The target was the STAS-like domain-containing protein from Aeromonas.

Target sequence: MKKKIAISELIGRNAISMASGNKLYNEMKYLINEDIHLVIDFTGVEYYASPFFNSSFGLLLKDISIERLKSHVTIDAMNDTGRSLLNLVIDNAITFYKNKDTITKIISDHQE

Starting nanobody (each chain numbered sequentially): EVQLVESGGGLVQAGGSLRLSCVASGIDISYSNMAWYRQPPGNERDWVATIDLFFDHYADSVKGRFTVSRDNAKNTLYLQMNSLEPEDTATYYCWDKSRGIWGQGTLVTVSS

Here is the predicted structure of the unmutated complex.
Amino acid sequence: MKKKIAISELIGRNAISMASGNKLYNEMKYLINEDIHLVIDFTGVEYYASPFFNSSFGLLLKDISIERLKSHVTIDAMNDTGRSLLNLVIDNAITFYKNKDTITKIISDHQE
Amino acid sequence: EVQLVESGGGLVQAGGSLRLSCVASGIDISYSNMAWYRQPPGNERDWVATIDLFFDHYADSVKGRFTVSRDNAKNTLYLQMNSLEPEDTATYYCWDKSRGIWGQGTLVTVSS
């Protein structure tokens, strides 16, 4: 089952704010938990900023595994700025989990 | 025990094609931010292409000629290189950016 989310209809032309990101987060969270594949269409979106992505995809990665995100989401019509910002947000999330695991191991080793 | 092993390099005539492979073991690279770099003889390592969760990106010098991809079933990253030029001569490395892991490299020599 696939469902399309038209970002311009959801938030307009500006994918820049935390509030706009939370709207997308809410849509993605419920549909992915229902095992629905999302086509997220950025046609008509012209401006992108990190707060939008941090409060949507970044926040989602706290609850949804990266494997589920990849298997349930296709992104269409995002421009180069949006693509770069999304990649940065996802890369930061992956790096954070890597560093968190390393720090936990160091603490565990030190207590012995 | 995590390693990346490149293969598929060799000697090829200008205008020819090669496909490089990077086989990952000990990790699942299907969702990793992965890249290809190359080091021409006597020069620094240069970025070639990146593939992340949703998108791929290319250096200007290879756009339209090179394609990065991955095969999830084989846990393998690929670089398809078409219309090869002598300037493409280099040792090619795959890199898992999320984990900071490099492969050992595979040599590509393009003769005129």
């Amino acid at each position: 089952m696939k469902k399309k989310i038209a970002i311009s209809e959801l938030i307009g032309r500006n994918a820049i704010s935390m509030a706009s990101g939370n709207k997308l987060y809410n849509e993605m969270k419920y549909l992915i938990n229902e095992d629905i594949h999302l086509v997220i269409d950025f046609t008509g979106v012209e401006y992108y900023a990190s707060p939008f992505f941090n409060s949507s995809f970044g926040l989602l990665l706290k609850d949804i595994s990266i494997e589920r995100l990849k298997s349930h989401v296709t992104i269409d019509a995002m421009n180069d700025t949006g693509r770069s910002l999304l990649n940065l947000v996802i890369d930061n999330a992956i790096t954070f989990y890597k560093n968190k695991d390393t720090i936990t191991k160091i603490i565990s080793d030190h207590q012995e | 025990e995590v390693q990346l092993v490149e293969s598929g390099g060799g000697l090829v005539q200008a205008g020819g094609s090669l496909r490089l492979s990077c086989v990952a073991s000990g990790i699942d690279i299907s969702y990793s931010n992965m890249a290809w770099y190359r080091q021409p003889p006597g020069n620094e390592r240069d970025w070639v292409a990146t593939i992340d969760l949703f998108f791929d990106h290319y250096a200007d010098s290879v756009k339209g000629r090179f394609t990065v991809s991955r095969d999830n079933a084989k846990n393998t990253l690929y670089l398809q290189m078409n219309s090869l030029e002598p300037e493409d001569t280099a040792t090619y490395y795959c890199w898992d950016k999320s984990r900071g892991i490099w492969g050992q490299g595979t040599l590509v020599t393009v003769s005129s």

All structures and binding outcomes described here were computed predictions, not measurements.

## Design 1

The CDR2 mutations D52->T/L53->Q/F55->M gave a far poorer predicted binder than the starting nanobody. Originally, D52 hydrogen-bonded to target N87, L53 lay against target I66, L69, K70 and I90, and F55 against target I75, M78, R83 and L86. The variant had no reliable pose. Polar glutamine probably suited this largely hydrophobic surface badly, although no mutation was tested separately.

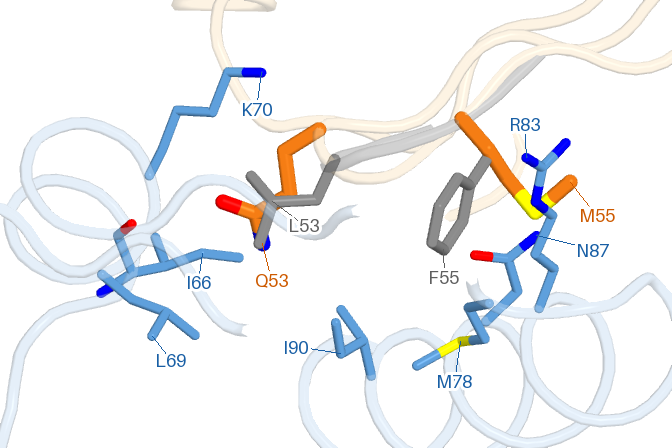
F55->M and L53->Q, overlaid on the earlier pose near target I66, K70, M78 and R83, with old side chains gray, new ones orange and target residues blue. Dashes in these pictures mark polar contacts in a single prediction; the text follows the consensus of the predictions, so the two can differ.

## Design 2

G100->Y in CDR3 left the score essentially unchanged. Neither glycine nor tyrosine made lasting contact with the target, and the starting nanobody remained the current lead.

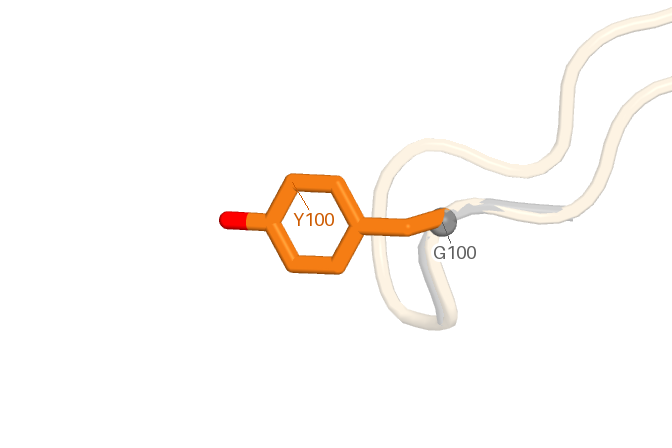
G100->Y, with the old binder overlaid on the new pose and no target residue near enough to draw.

## Design 3

S30->E/Y31->F/F55->S was inferior by the score and could not be placed with confidence. In CDR1, S30 had made no steady contact, while Y31 had rested on target I66, E67 and K70. Phenylalanine preserved that ring, so losing the large nonpolar side chain at 55 seemed the likelier cause.

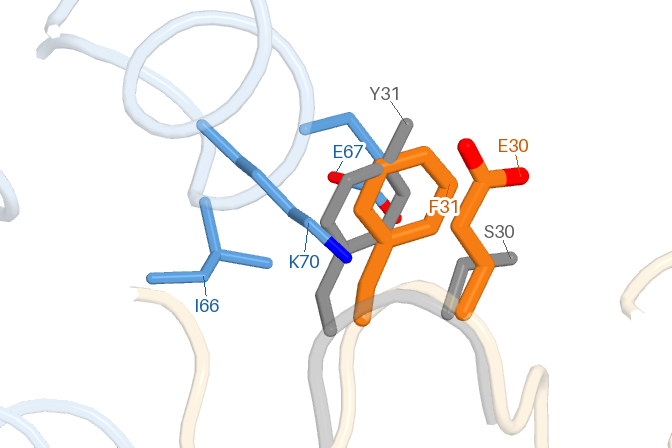
Y31->F and S30->E with target I66, E67 and K70.

## Design 4

S98->D in CDR3 was predicted to destabilize the complex. Serine had grazed target D91 and I94, whereas the variant had no dependable pose. Placing one carboxylate near another, that of D91, may have caused repulsion.

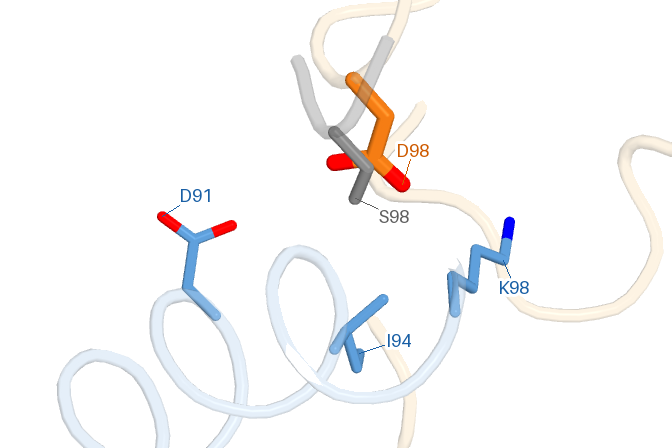
S98->D with target D91, I94 and K98.

## Design 5

Y31->F/L53->V/D56->E produced a better predicted binder, which became the current lead. F31 kept tyrosine's contacts with target I66, E67 and K70, suggesting that the hydroxyl was dispensable. V53 lost target L69 but retained I66, I90 and the backbone hydrogen bond to K70. Binder position 56 stayed free of the target, while neighboring F54 exchanged target L86 for K70. These modest shifts did not clearly explain the gain.

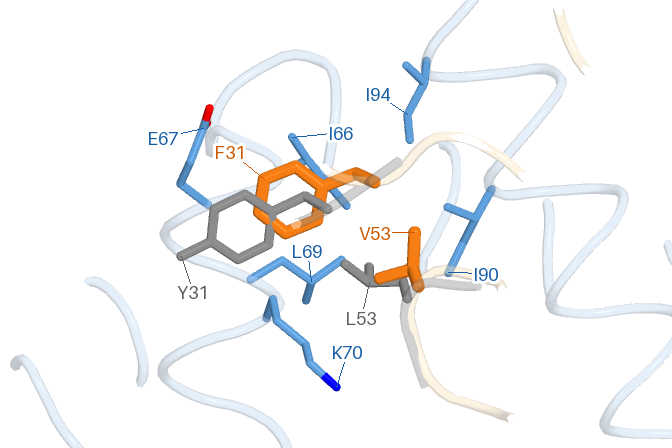
L53->V and Y31->F with target I66, E67, L69, K70 and I90.

## Design 6

F31->Y/F54->H/F55->W scored as inferior to the current lead. The pose changed, and Y31 lost its hold on the target. F54 had covered target L69, K70, V73, I75 and I90, but H54 reached toward target D91 and hydrogen-bonded to it. W55 took over much of the vacated patch. The larger ring may have displaced its more polar neighbor.

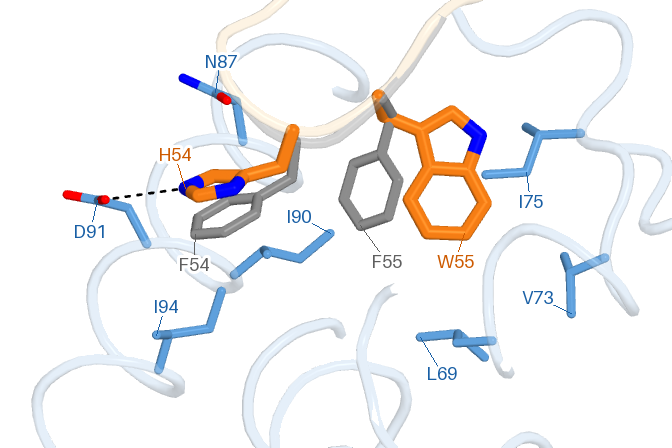
F55->W and F54->H near target L69, V73, I75 and D91, with the old binder overlaid on the new pose.

## Design 7

N33->L in CDR1 yielded a poorer predicted binder. Both side chains lay against target D91, so the contacts offered no clear explanation.

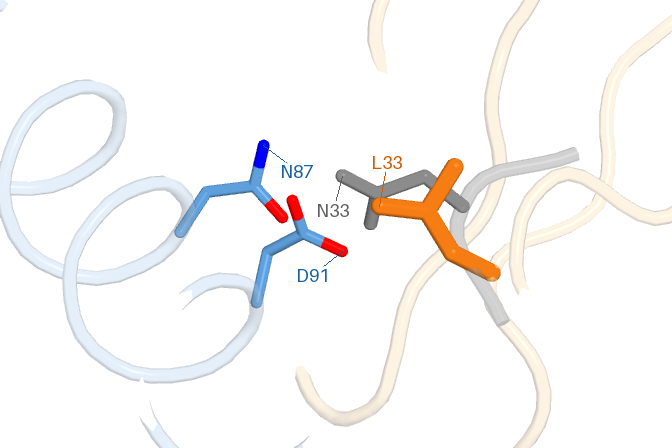
N33->L with target N87 and D91.

## Design 8

N33->L/D52->G/S98->R was predicted to stabilize the complex and became the current lead. L33 now touched target N87 as well as D91, with a backbone hydrogen bond to D91. G52 only brushed target N87, where aspartate had packed. Binder F55 lost target L86 but gained a backbone hydrogen bond to N87, and binder K97 reached target L88 and formed a salt bridge with D91. R98 gave up serine's hydrogen bond to D91 and approached the like-charged target K98.

Because leucine alone had scored lower, the gain apparently depended on its companions. Removing the side chain at 52 may have let the loops settle closer to the target helix.

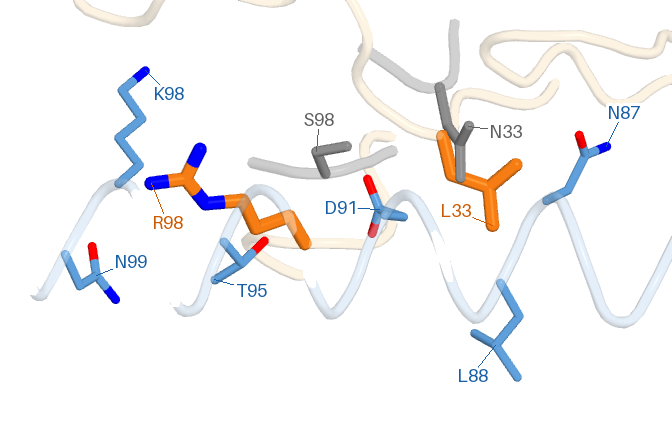
N33->L and S98->R with target N87, L88, D91, T95 and K98.

## Design 9

By the score, G52->S/F55->V/E56->Y was inferior. S52 pressed on target N87, and Y56, whose predecessor had only grazed target R83, made a backbone hydrogen bond to it. V55 retained target I75 and R83 and added L86, but lost M78 and the hydrogen bond to N87. Near target D80, binder K63 formed a salt bridge while binder D60 brought a like charge. Shrinking F55 or filling position 52 could each have been costly.

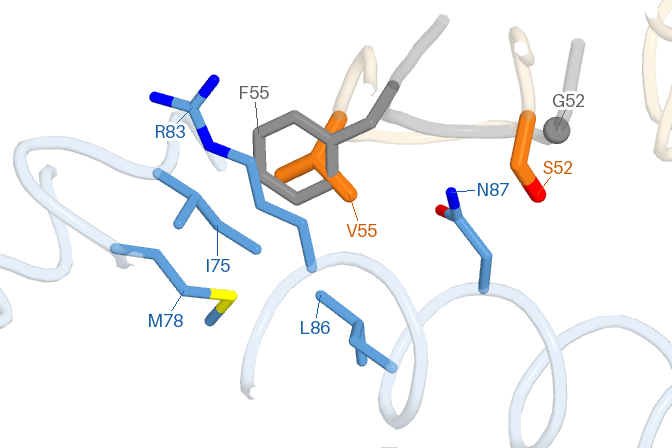
F55->V and G52->S with target I75, M78, R83, L86 and N87.

## Design 10

H57->N in CDR2 made a better predicted binder and was carried forward. Histidine had packed against target R83 and S84, while asparagine only skimmed these, D80 and N87. The benefit was probably indirect: binder F55 regained target L86, and framework K63 formed a salt bridge with target D80.

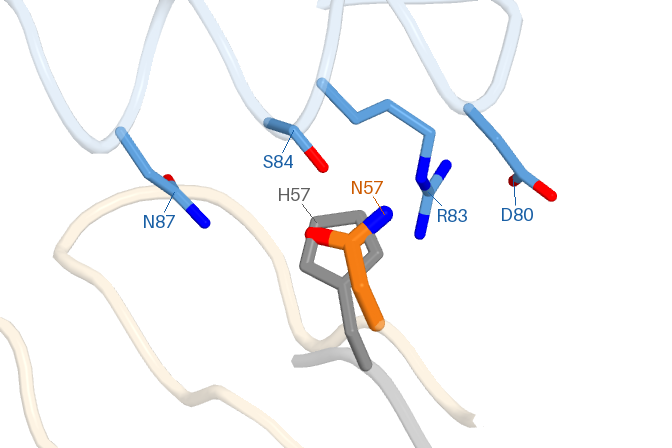
H57->N with target D80, R83, S84 and N87.

## Design 11

G52->N was predicted to destabilize the complex severely. Where glycine had scarcely met target N87, asparagine packed against it and hydrogen-bonded to its backbone, but binder L33 lost contact with target L88. Although earlier leads had carried aspartate here, the remodeled interface seemed to have little room for a side chain, even one that added a hydrogen bond.

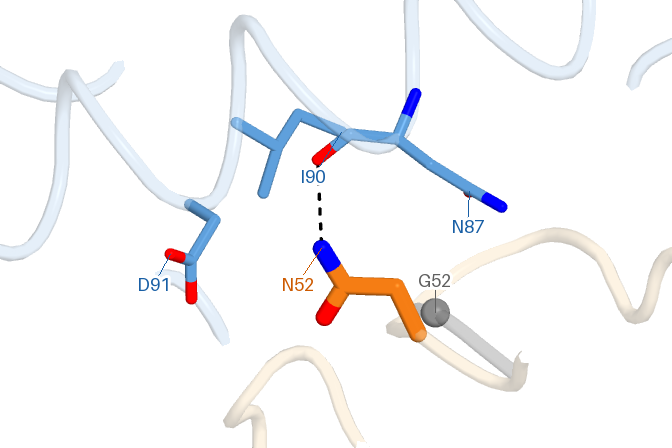
G52->N with target N87, I90 and D91.

## Design 12

F31->K/F54->V/N57->S was far inferior by the score, and no credible pose emerged. F31 had lain on target I66 and E67, and F54 had spanned target L69, K70, V73, I75, L86 and I90, whereas N57 had made only light contact. Removing both rings probably sacrificed too much nonpolar packing.

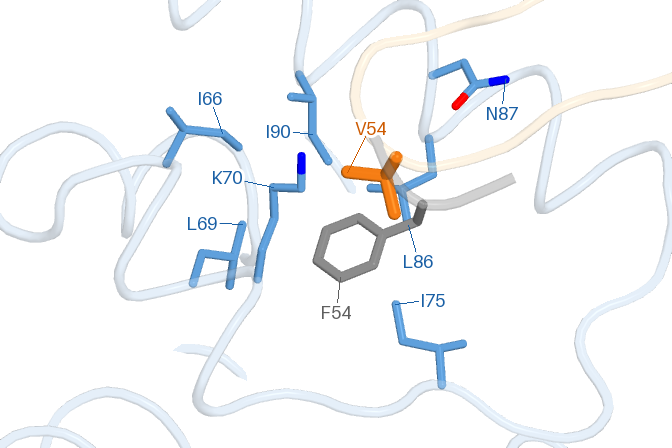
F54->V with target L69, K70, I75, L86 and I90.

## Design 13

K97->R in CDR3 proved superior by the score and entered the current lead. Like lysine, arginine lay against target L88, formed a salt bridge with D91 and hydrogen-bonded to N92. The partners were unchanged, though the broad guanidinium group may have engaged them with better geometry.

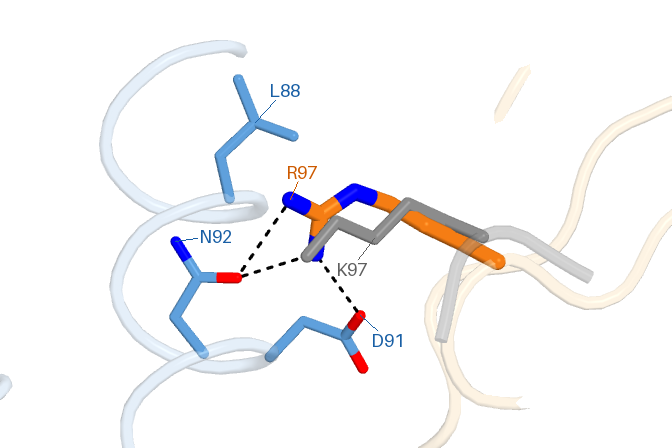
K97->R with target L88, D91 and N92.

## Design 14

A much poorer predicted binder resulted from F54->H/F55->G/N57->F. Its placement was uncertain. The two original phenylalanines had together covered the hydrophobic surface from target L69 and V73 to M78 and L86. A ring at the lightly engaged position 57 apparently could not make up for their loss.

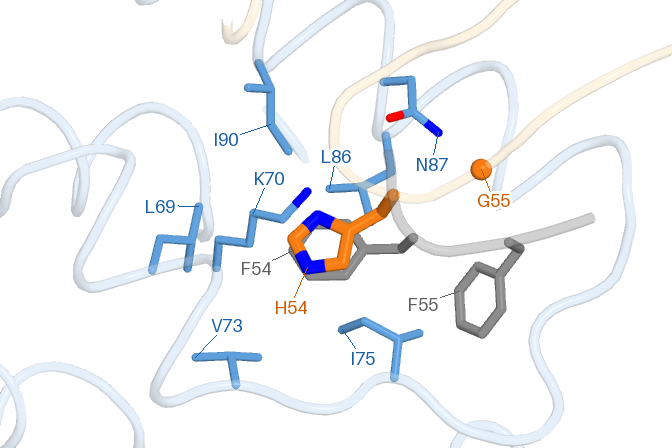
F54->H and F55->G with target L69, V73, I75, L86 and I90.

## Design 15

F54->P/N57->L/R97->K was predicted to destabilize the complex greatly, leaving no trustworthy pose. Lysine at 97 had previously made the same contacts as arginine, and N57 had only skimmed the target. Proline was therefore the main suspect, since it removed the ring covering target L69, V73 and I75 and would constrain the CDR2 backbone.

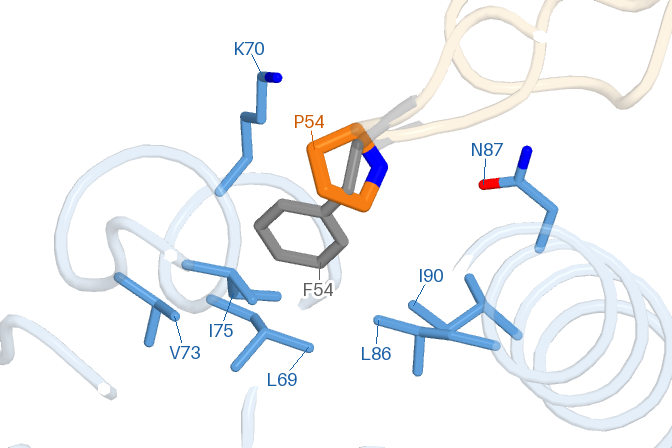
F54->P, overlaid on the earlier pose, with target L69, V73, I75 and I90.

## Design 16

S30->K/N57->L/G100->N was a better predicted binder and replaced the current lead. Binder positions 30 and 100 made no lasting target contact before or after. L57 packed against target D80, R83 and S84, which asparagine had merely grazed. Leucine plausibly contributed by covering the aliphatic portions of these polar residues, although its effect was not isolated.

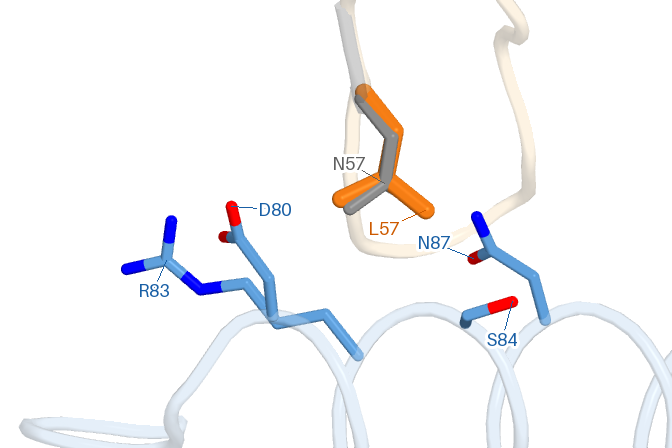
N57->L with target D80, R83, S84 and N87.

## Design 17

L33->F scored about level with the current lead and was not retained. Phenylalanine kept leucine's packing on target N87, L88 and D91 but lost the backbone hydrogen bond to D91, while binder F54 picked up target L86. The site appeared to tolerate the ring without benefiting from it.

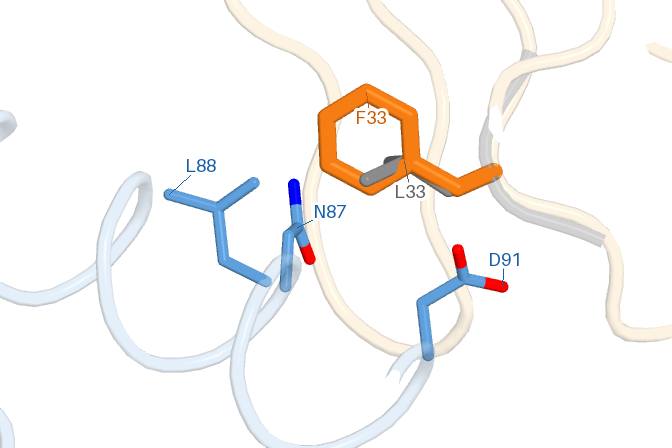
L33->F with target N87, L88 and D91.

## The final complex

Design 16 was the best overall, a far better predicted binder than the starting nanobody, with a confidently modeled interface.

Final sequence: EVQLVESGGGLVQAGGSLRLSCVASGIDIKFSLMAWYRQPPGNERDWVATIGVFFELYADSVKGRFTVSRDNAKNTLYLQMNSLEPEDTATYYCWDRRRNIWGQGTLVTVSS

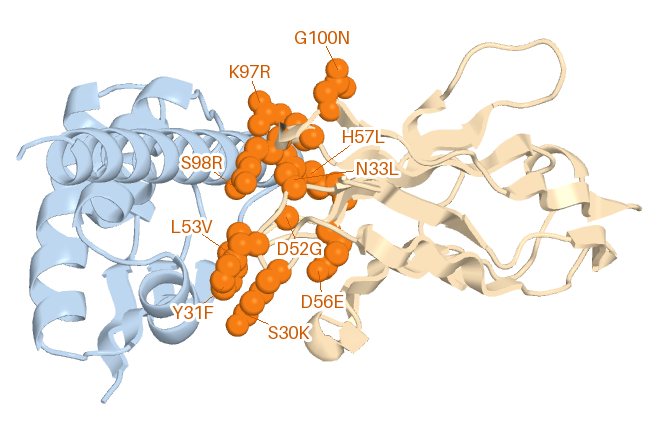
The final complex, with the target pale blue, the binder pale orange and side chains that differ from the start as orange spheres.

The predictions favored a hydrophobic CDR2 core. Binder F54 covered target L69, K70, V73, I75 and I90, and F55 covered target I75, M78 and R83. Nonpolar side chains flanked this pair: F31 on target I66 and E67, V53 on I66, K70 and I90, and L57 on D80, R83 and S84.

Along the target helix bearing N87 and D91, the favored combination was leucine or phenylalanine at binder position 33, glycine at 52 and arginine at 97. R97 paired with target D91, while binder K63 paired with target D80 and binder R98 rested on target T95.

The predictions argued against an acid at binder position 98 and against restoring a side chain at 52 once L33 was present. Every design that replaced F54 or F55 also scored lower, though each carried other mutations, making both rings prudent to keep.